Designing a minibinder for an archaeal DUF2383 protein

An arginine stands among valine, leucine and isoleucine side chains on one helix of the target, a DUF2383 domain-containing protein from Archaea. That helix forms part of the site for a 78-residue, four-helix minibinder. Every structure and binding outcome here is a computer prediction, and none is measured in an experiment.

Target sequence: MDVSTSTLAAAVQGVRALISAYDGYEKGRFMKSDEAVRAEIQRRCEMLSRHAEKLQGDMHAAGNRAGRTSLENMIESINILRNEAQFSITSNHVSQHTGIGKLKAKAVRKLVEHDGEVLQALVDTTRMANELADEMSDLEDDAVNAKIADWHQKLTRTRNMYLERNMYIDGLTKR

Starting binder: MITEEEIIEHIKELVKLLETGTEEGVEEFIKKLLELVELAKEAGYTVEELDKLNDEHYEENPDPKFMAVFMLFLKVFQ

In silico complex, binder last:
């Protein structure tokens, strides 16, 4: 398979995560799916935080001071994203739109596609954590630290994608 | 030539494959998704026609799971 096969597999995992989030979806209430997606983001952030805390302990035991500091920064970034998904004040003015009846298909399409991409990015971020945990004992500190930096960069990009979500939510009402 | 109704039915089946939550379901999903893309291309559909089909189906059947899979189908189709 070519490059598009690897990209397709990642996209499928994003859609799979989105479908799993929608299990609590009530028919005719798209705002329940919004709550479900944000809950899934929080859940994945909690998982990422557990990975980072464990890896930080491993860095301490190994004497990798730079890696430990990098993981402190990663944990802070994970917590920022988790809090942003949790608190309605930062991202949720959607409640005023639940009473508008049917949402337009084009607006729903854009939000669903974007949420799938955010969840795909979180799946990829979790995979990076697992790969680092599996490979770490076979790597020198410099290689471990580089992978921590890549992991943190991926989380930062994922957070930026999540924050763009507000534009798609605003678009649900003809904006 | 594959019809619009048949495309809708295949998308519904694809949703079910991902709902299984298994690796085998994901593998079969990818295989059948690619087959559907080829069938739609062979039938001469355009992105615009498929986009309309999705919108029309959503208005009568508002289902975000279906929408998510259809959007993935469109992405691969392009």
């Amino acid at each position: 398979m070519d490059v598009s096969t690897s990209t397709l597999a990642a996209a499928v995992q994003g859609v799979r995560a989105l479908i799993s989030a929608y299990d609590g979806y009530e028919k005719g209430r798209f705002m329940k799916s919004d709550e479900a997606v944000r809950a899934e983001i929080q859940r994945r952030c909690e998982m990422l935080s557990r990975h980072a805390e464990k890896l930080q302990g491993d860095m301490h035991a190994a004497g990798n001071r730079a890696g430990r500091t990098s993981l402190e920064n990663m944990i802070e970034s994970i917590n920022i994203l988790r809090n942003e998904a949790q608190f309605s004040i930062t991202s949720n003015h959607v409640s005023q739109h639940t009473g508008i009846g049917k949402l337009k298909a084009k607006a729903v399409r854009k939000l669903v596609e974007h949420d799938g991409e955010v969840l795909q990015a979180l799946v990829d971020t979790t995979r990076m954590a697992n790969e680092l945990a599996d490979e770490m004992s076979d790597l020198e500190d410099d290689a471990v630290n580089a992978k921590i930096a890549d992991w943190h960069q991926k989380l930062t990009r994922t957070r930026n994608m999540y924050l763009e979500r507000n534009m798609y939510i605003d678009g649900l009402t003809k904006r | 030539m594959i019809t619009e109704e048949e495309i809708i039915e295949h998308i519904k089946e694809l949703v079910k494959l991902l709902e299984t939550g298994t690796e085998e379901g994901v593998e079969e999903f990818i295989k059948k998704l690619l087959e559907l893309v080829e069938l739609a291309k062979e039938a001469g559909y355009t992105v615009e026609e498929l986009d309309k089909l999705n919108d029309e189906h959503y208005e009568e059947n508002p289902d975000p799971k279906f929408m998510a899979v259809f959007m993935l189908f469109l992405k691969v189709f392009q």

The arginine is the target's Arg16. Substitutions are always in the binder, and each round is compared with the current lead, initially the starting design.

1. Q: Do Asn54 to Leu and Pro64 to Met cost any predicted binding? A: No, predicted binding improves, and this variant becomes the lead. In helix 3, Leu54 rests against the target's Arg109, where Asn had no steady partner. In helix 4, Pro64 met the target's Tyr22 and Tyr25; Met keeps Tyr22 and reaches Ser33, Ile100, Val108 and Val112. Both add nonpolar contact, though this round cannot divide the credit.

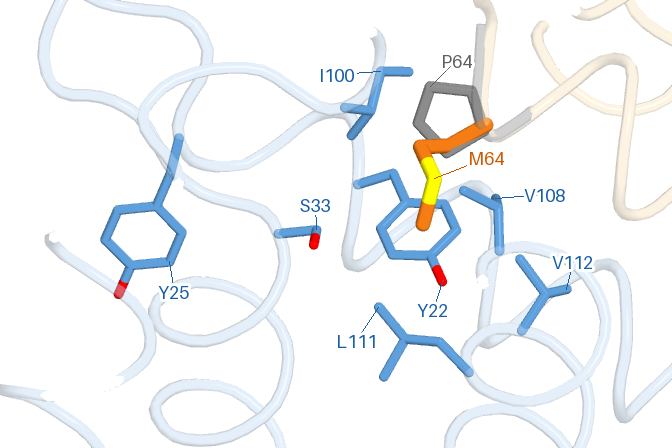
Pro64 to Met near the target's Tyr22, Ile100, Val108 and Val112, with the old side chain gray, the new one orange and target residues blue. These views use one predicted model apiece and draw its polar contacts as dashes; some don't hold up in repeat predictions, and the text doesn't count them.

2. Q: Can a variant with Val69 to Tyr and Met71 to Tyr out-bind the current lead? A: No, it is predicted to fall far short. In helix 4, Val69 grazes the target's Val15 and Ile19, while Met71 lies against Arg109, Val112 and Glu113. The variant has no reliable bound arrangement. Two large rings may crowd the interface, but neither can be blamed individually.

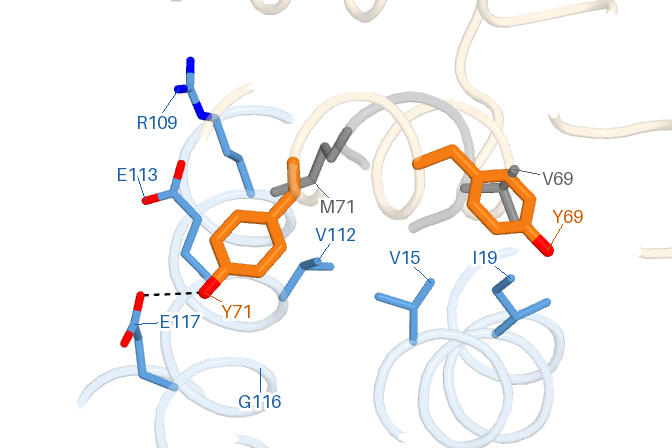
Val69 to Tyr and Met71 to Tyr, with the target's Val15, Ile19, Arg109, Val112 and Glu113.

3. Q: True or false: Glu19 to Met with Phe29 to Leu binds less tightly than the current lead. A: False; predicted binding is roughly equal, and the lead stays. Met19 in helix 1 removes a negative charge near the target's Asp23 but makes only glancing contact. Leu29 in helix 2 meets the target's Val12 as Phe did, suggesting that a ring is unnecessary there.

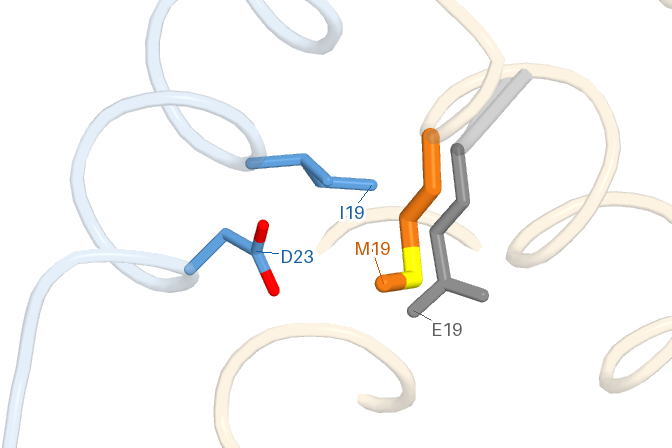
Glu19 to Met beside the target's Ile19 and Asp23.

4. Q: Does Met71 to Asn cost anything in binding? A: No, the model predicts a gain, and Asn71 is carried forward. It gives up Met's contacts with the target's Val112 and Glu113 but stays against Arg109 and hydrogen-bonds to its backbone. The binder's Lys75 also gains a salt bridge with the target's Glu117. A compact amide probably suits this partly polar spot better than a long greasy chain.

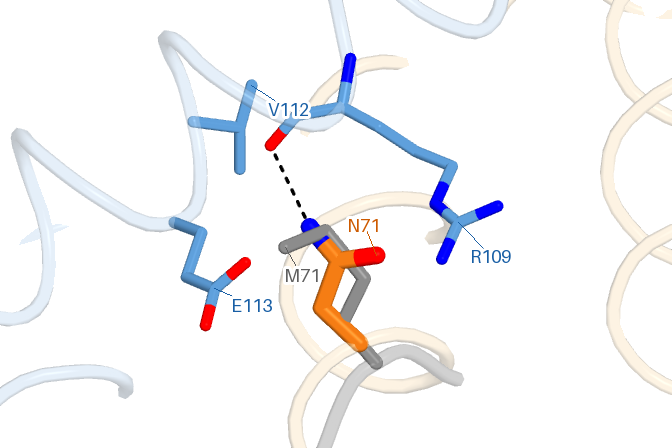
Met71 to Asn beside the target's Arg109, Val112 and Glu113.

5. Q: Can Val26 to Ser, Phe29 to Val, Asp51 to Ser and Asp63 to Asn together beat the current lead? A: Yes, predicted binding is tighter, and all four are kept. In helix 2, Val26 simply leaned on the target's Arg16, whereas Ser hydrogen-bonds to both Arg16 and Gln13. Val29 retains the target's Val12. Ser51 in helix 3 gives up a salt bridge with Arg109, and the loop residue Asn63 now meets the target's Lys27. The backbone of the binder's Leu18 and Thr22 also gains hydrogen bonds to Arg16. That network is a plausible cause, but no single substitution is isolated.

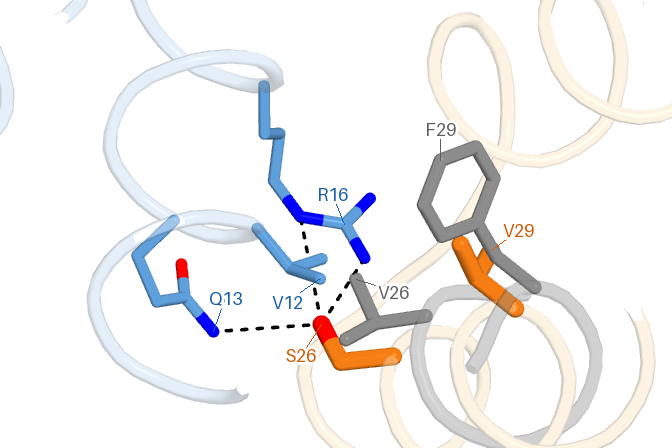
Val26 to Ser and Phe29 to Val, with the target's Val12, Gln13 and Arg16.

6. Q: True or false: Met67 to Glu weakens binding. A: True, predicted binding is far weaker, so Met stays. From helix 4, Met67 covers the target's Val108, Arg109 and Val112. With Glu, the model cannot place the binder with confidence. Despite the nearby arginine, burying a carboxylate against two valines probably costs too much.

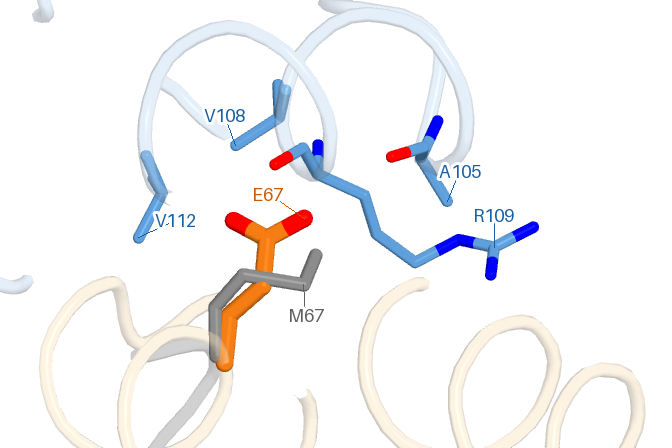
Met67 to Glu, laid onto the earlier design's pose, with the target's Val108, Arg109 and Val112.

7. Q: Do Ser51 to Gln and Ala68 to Phe come at a cost? A: Yes, a large one in predicted binding, and neither is kept. Gln51 contacts the target's Arg109 more fully than Ser. Phe68 in helix 4 extends beyond Ala's partner, the target's Leu18, to Val37 and Val112. However, the binder's Met64 loses its contact and backbone hydrogen bond with the target's Glu26. The ring may wedge the surfaces apart, though it is not tested alone.

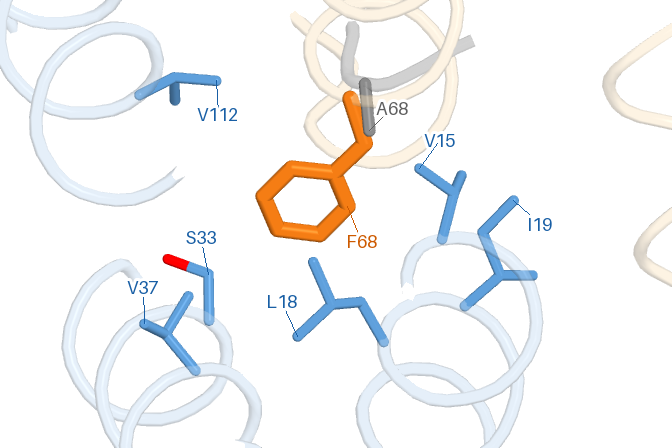
Ala68 to Phe among the target's Leu18, Val37 and Val112.

8. Q: Can Lys65 to His with Leu72 to Val out-bind the current lead? A: No, the pair falls short in the prediction and is dropped. Both sit in helix 4. Lys65 forms salt bridges with the target's Asp23 and Glu26; the shorter, mostly neutral His loses both, although it hydrogen-bonds to the backbone of Ile19. Leu72 spans the target's Ala11, Val12 and Val15, while Val reaches only Val15. Either loss could matter.

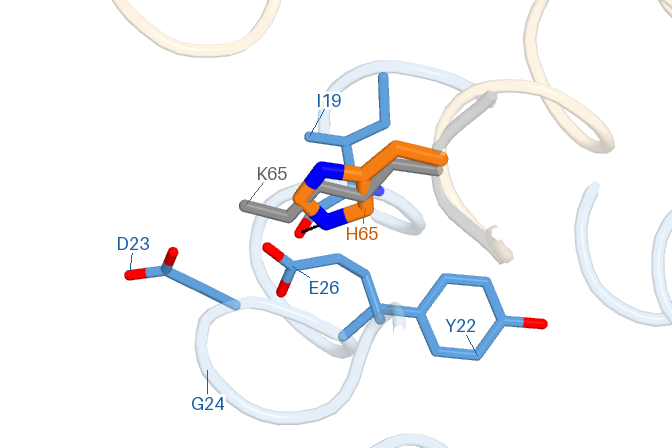
Lys65 to His near the target's Ile19, Tyr22, Asp23 and Glu26.

9. Q: True or false: combining Leu18 to Asp, Glu23 to Ala, Gly25 to Met and Tyr58 to Phe loosens binding. A: True, the predicted loss is large, and the lead is unchanged. Asp18 in helix 1 still touches the target's Arg16 but loses Leu's backbone hydrogen bond to it and the contact with Ile19. Phe58 in helix 3 keeps the target's Ala105 and Val108 but lacks the hydroxyl that bonded to Ile100's backbone. The binder's positions 23 and 25 go from faint contact to nothing steady, so 18 and 58 are the likelier causes.

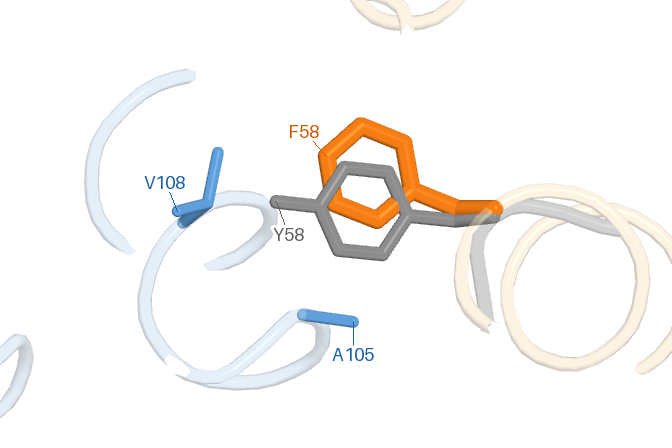
Tyr58 to Phe beside the target's Ala105 and Val108, with the old binder laid onto the new pose.

10. Q: Does Leu18 to Arg cost any binding? A: Yes, predicted binding drops, and Leu stays. Arg18 keeps the target's Ile19 and gains a salt bridge with Asp23, but loses the contact and backbone hydrogen bond with Arg16. The binder's Met64 also parts from the target's Glu26. A positive charge may sit poorly beside Arg16, outweighing the new ion pair.

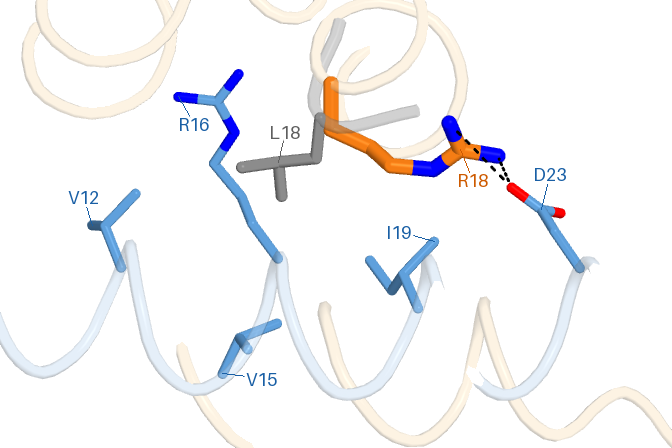
Leu18 to Arg near the target's Arg16, Ile19 and Asp23.

11. Q: Can Leu17 to Pro with Gly25 to Arg beat the current lead? A: No, the prediction is about a tie, and neither is adopted. The original residues, in helices 1 and 2, only brush the target's Arg16, and their replacements have no steady partner. Such peripheral positions seem tolerant. The binder's Met64 again loses the target's Glu26, so that loss need not signal weaker predicted binding.

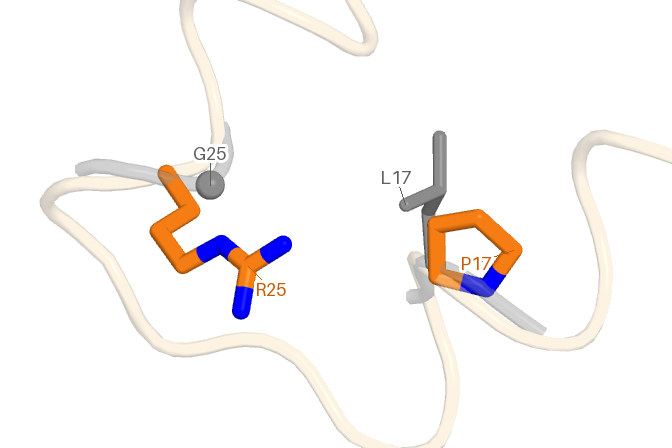
Leu17 to Pro and Gly25 to Arg, with no target residue close enough to be drawn.

12. Q: True or false: Met64 to Pro binds less tightly than the current lead. A: True, and by a wide predicted margin, so Met remains. Pro keeps the target's Tyr22 and Ile100 but loses Val108, Val112 and Glu26, including the backbone hydrogen bond. The binder's Leu18 and Gly21 also lose their bonds to the target's Arg16. This isolated reversal of a round 1 substitution suggests that Met's long, flexible side chain anchors the interface.

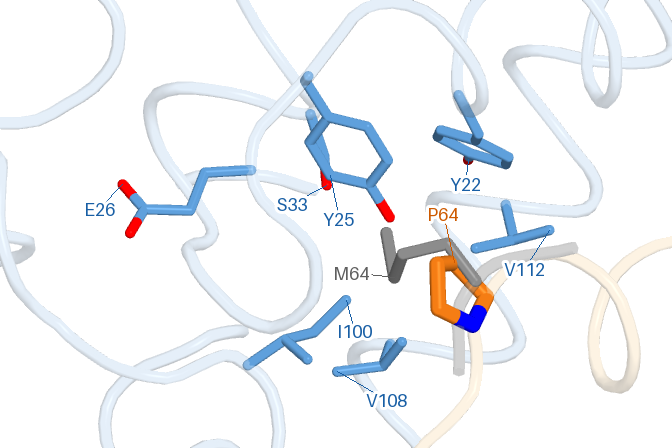
Met64 to Pro among the target's Tyr22, Glu26, Ile100, Val108 and Val112.

13. Q: Do Leu18 to Ala, Ser26 to Asp, Leu54 to Met and Lys75 to Glu cost binding? A: Yes, predicted binding falls sharply, and all are discarded. Ala18 hardly reaches the target's Arg16 and Ile19. Asp26 trades Ser's hydrogen bonds for a salt bridge with Arg16, and Met54 loses the target's Arg109. Glu75 in helix 4 pairs with the target's Arg44 instead of Glu117. The binder shifts, and its Gly21 and Thr22 lose their backbone bonds to Arg16. The new salt bridges apparently cannot compensate, though the blame cannot be apportioned.

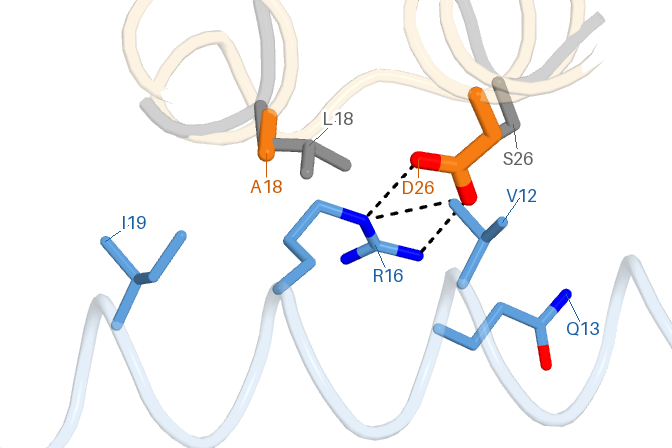
Ser26 to Asp and Leu18 to Ala near the target's Gln13, Arg16 and Ile19, with the old binder laid onto the new pose.

14. Q: Can Leu54 to Trp out-bind the current lead? A: No, it is predicted to bind more weakly, and Leu is retained. Leu lies against the target's Arg109, while Trp finds no steady contact. Asn and Met also lacked one here, which suggests that Leu's shape matters more than size or greasiness alone.

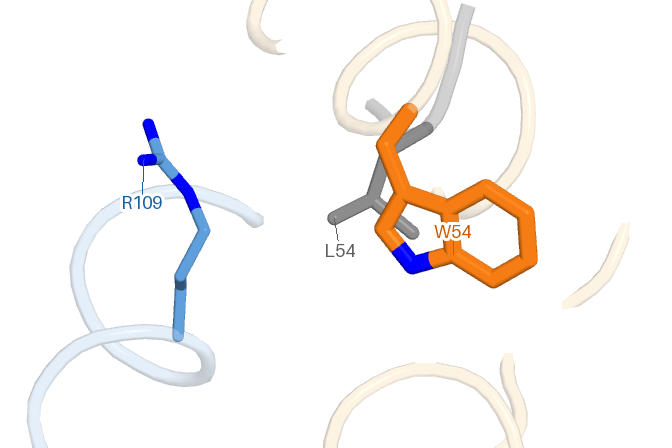
Leu54 to Trp with the target's Arg109.

15. Q: True or false: Leu18 to Ile weakens binding. A: False; predicted binding is about the same, and the lead stands. Like Leu, Ile contacts the target's Arg16 and Ile19 and preserves the backbone hydrogen bond to Arg16. Asp, Arg and Ala all lacked that bond, so a medium-sized branched hydrophobe may help position the backbone.

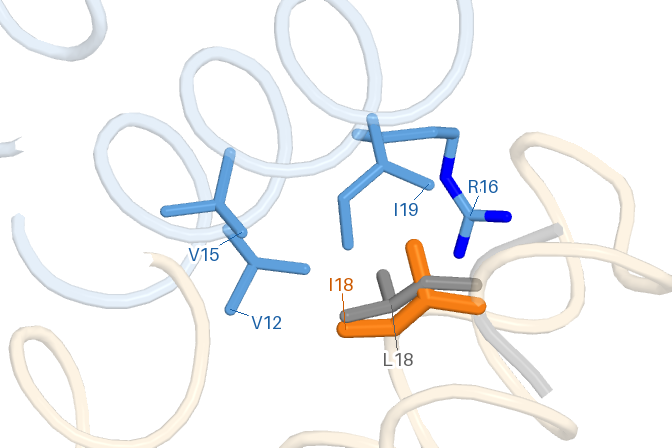
Leu18 to Ile near the target's Val15, Arg16 and Ile19.

The best design is the lead from round 5, carrying Ser26, Val29, Ser51, Leu54, Asn63, Met64 and Asn71. It is predicted to bind far better than the start, with a confidently modelled interface.

Final binder: MITEEEIIEHIKELVKLLETGTEEGSEEVIKKLLELVELAKEAGYTVEELSKLLDEHYEENPNMKFMAVFNLFLKVFQ

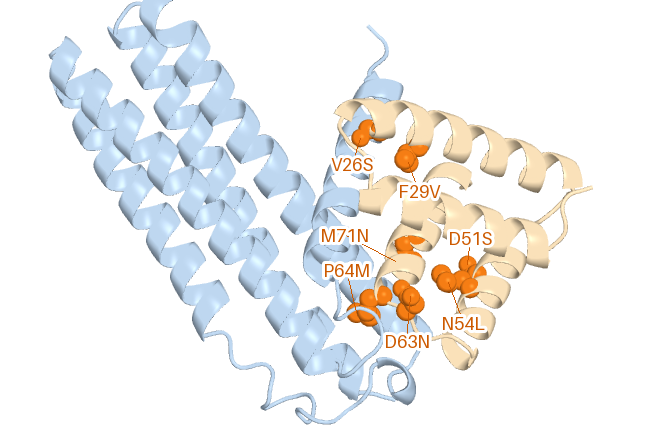
The final complex, with the target pale blue, the binder pale orange and side chains that differ from the start as orange spheres.

What does this target want? The predictions favor long nonpolar side chains at binder positions 64 and 67, where Met covers the target's Val108 and Val112. They favor Leu54 against the target's Arg109, Asn71 bonding to that arginine's backbone, and Leu or Ile at binder position 18 beside the target's Arg16 and Ile19.

With less certainty, since these positions only change in groups, they favor Ser26 bonding to the target's Gln13 and Arg16, Tyr58 to its Ile100 backbone, Lys65 and Lys75 facing its acidic residues, and Leu72 across its Val12 and Val15.

In the binder, the predictions argue against Pro at 64, Glu at 67, Arg at 18, Trp at 54 and, more tentatively, aromatic rings at 68, 69 and 71. They also discourage gaining a salt bridge at the expense of close packing and the hydrogen bonds around the target's Arg16.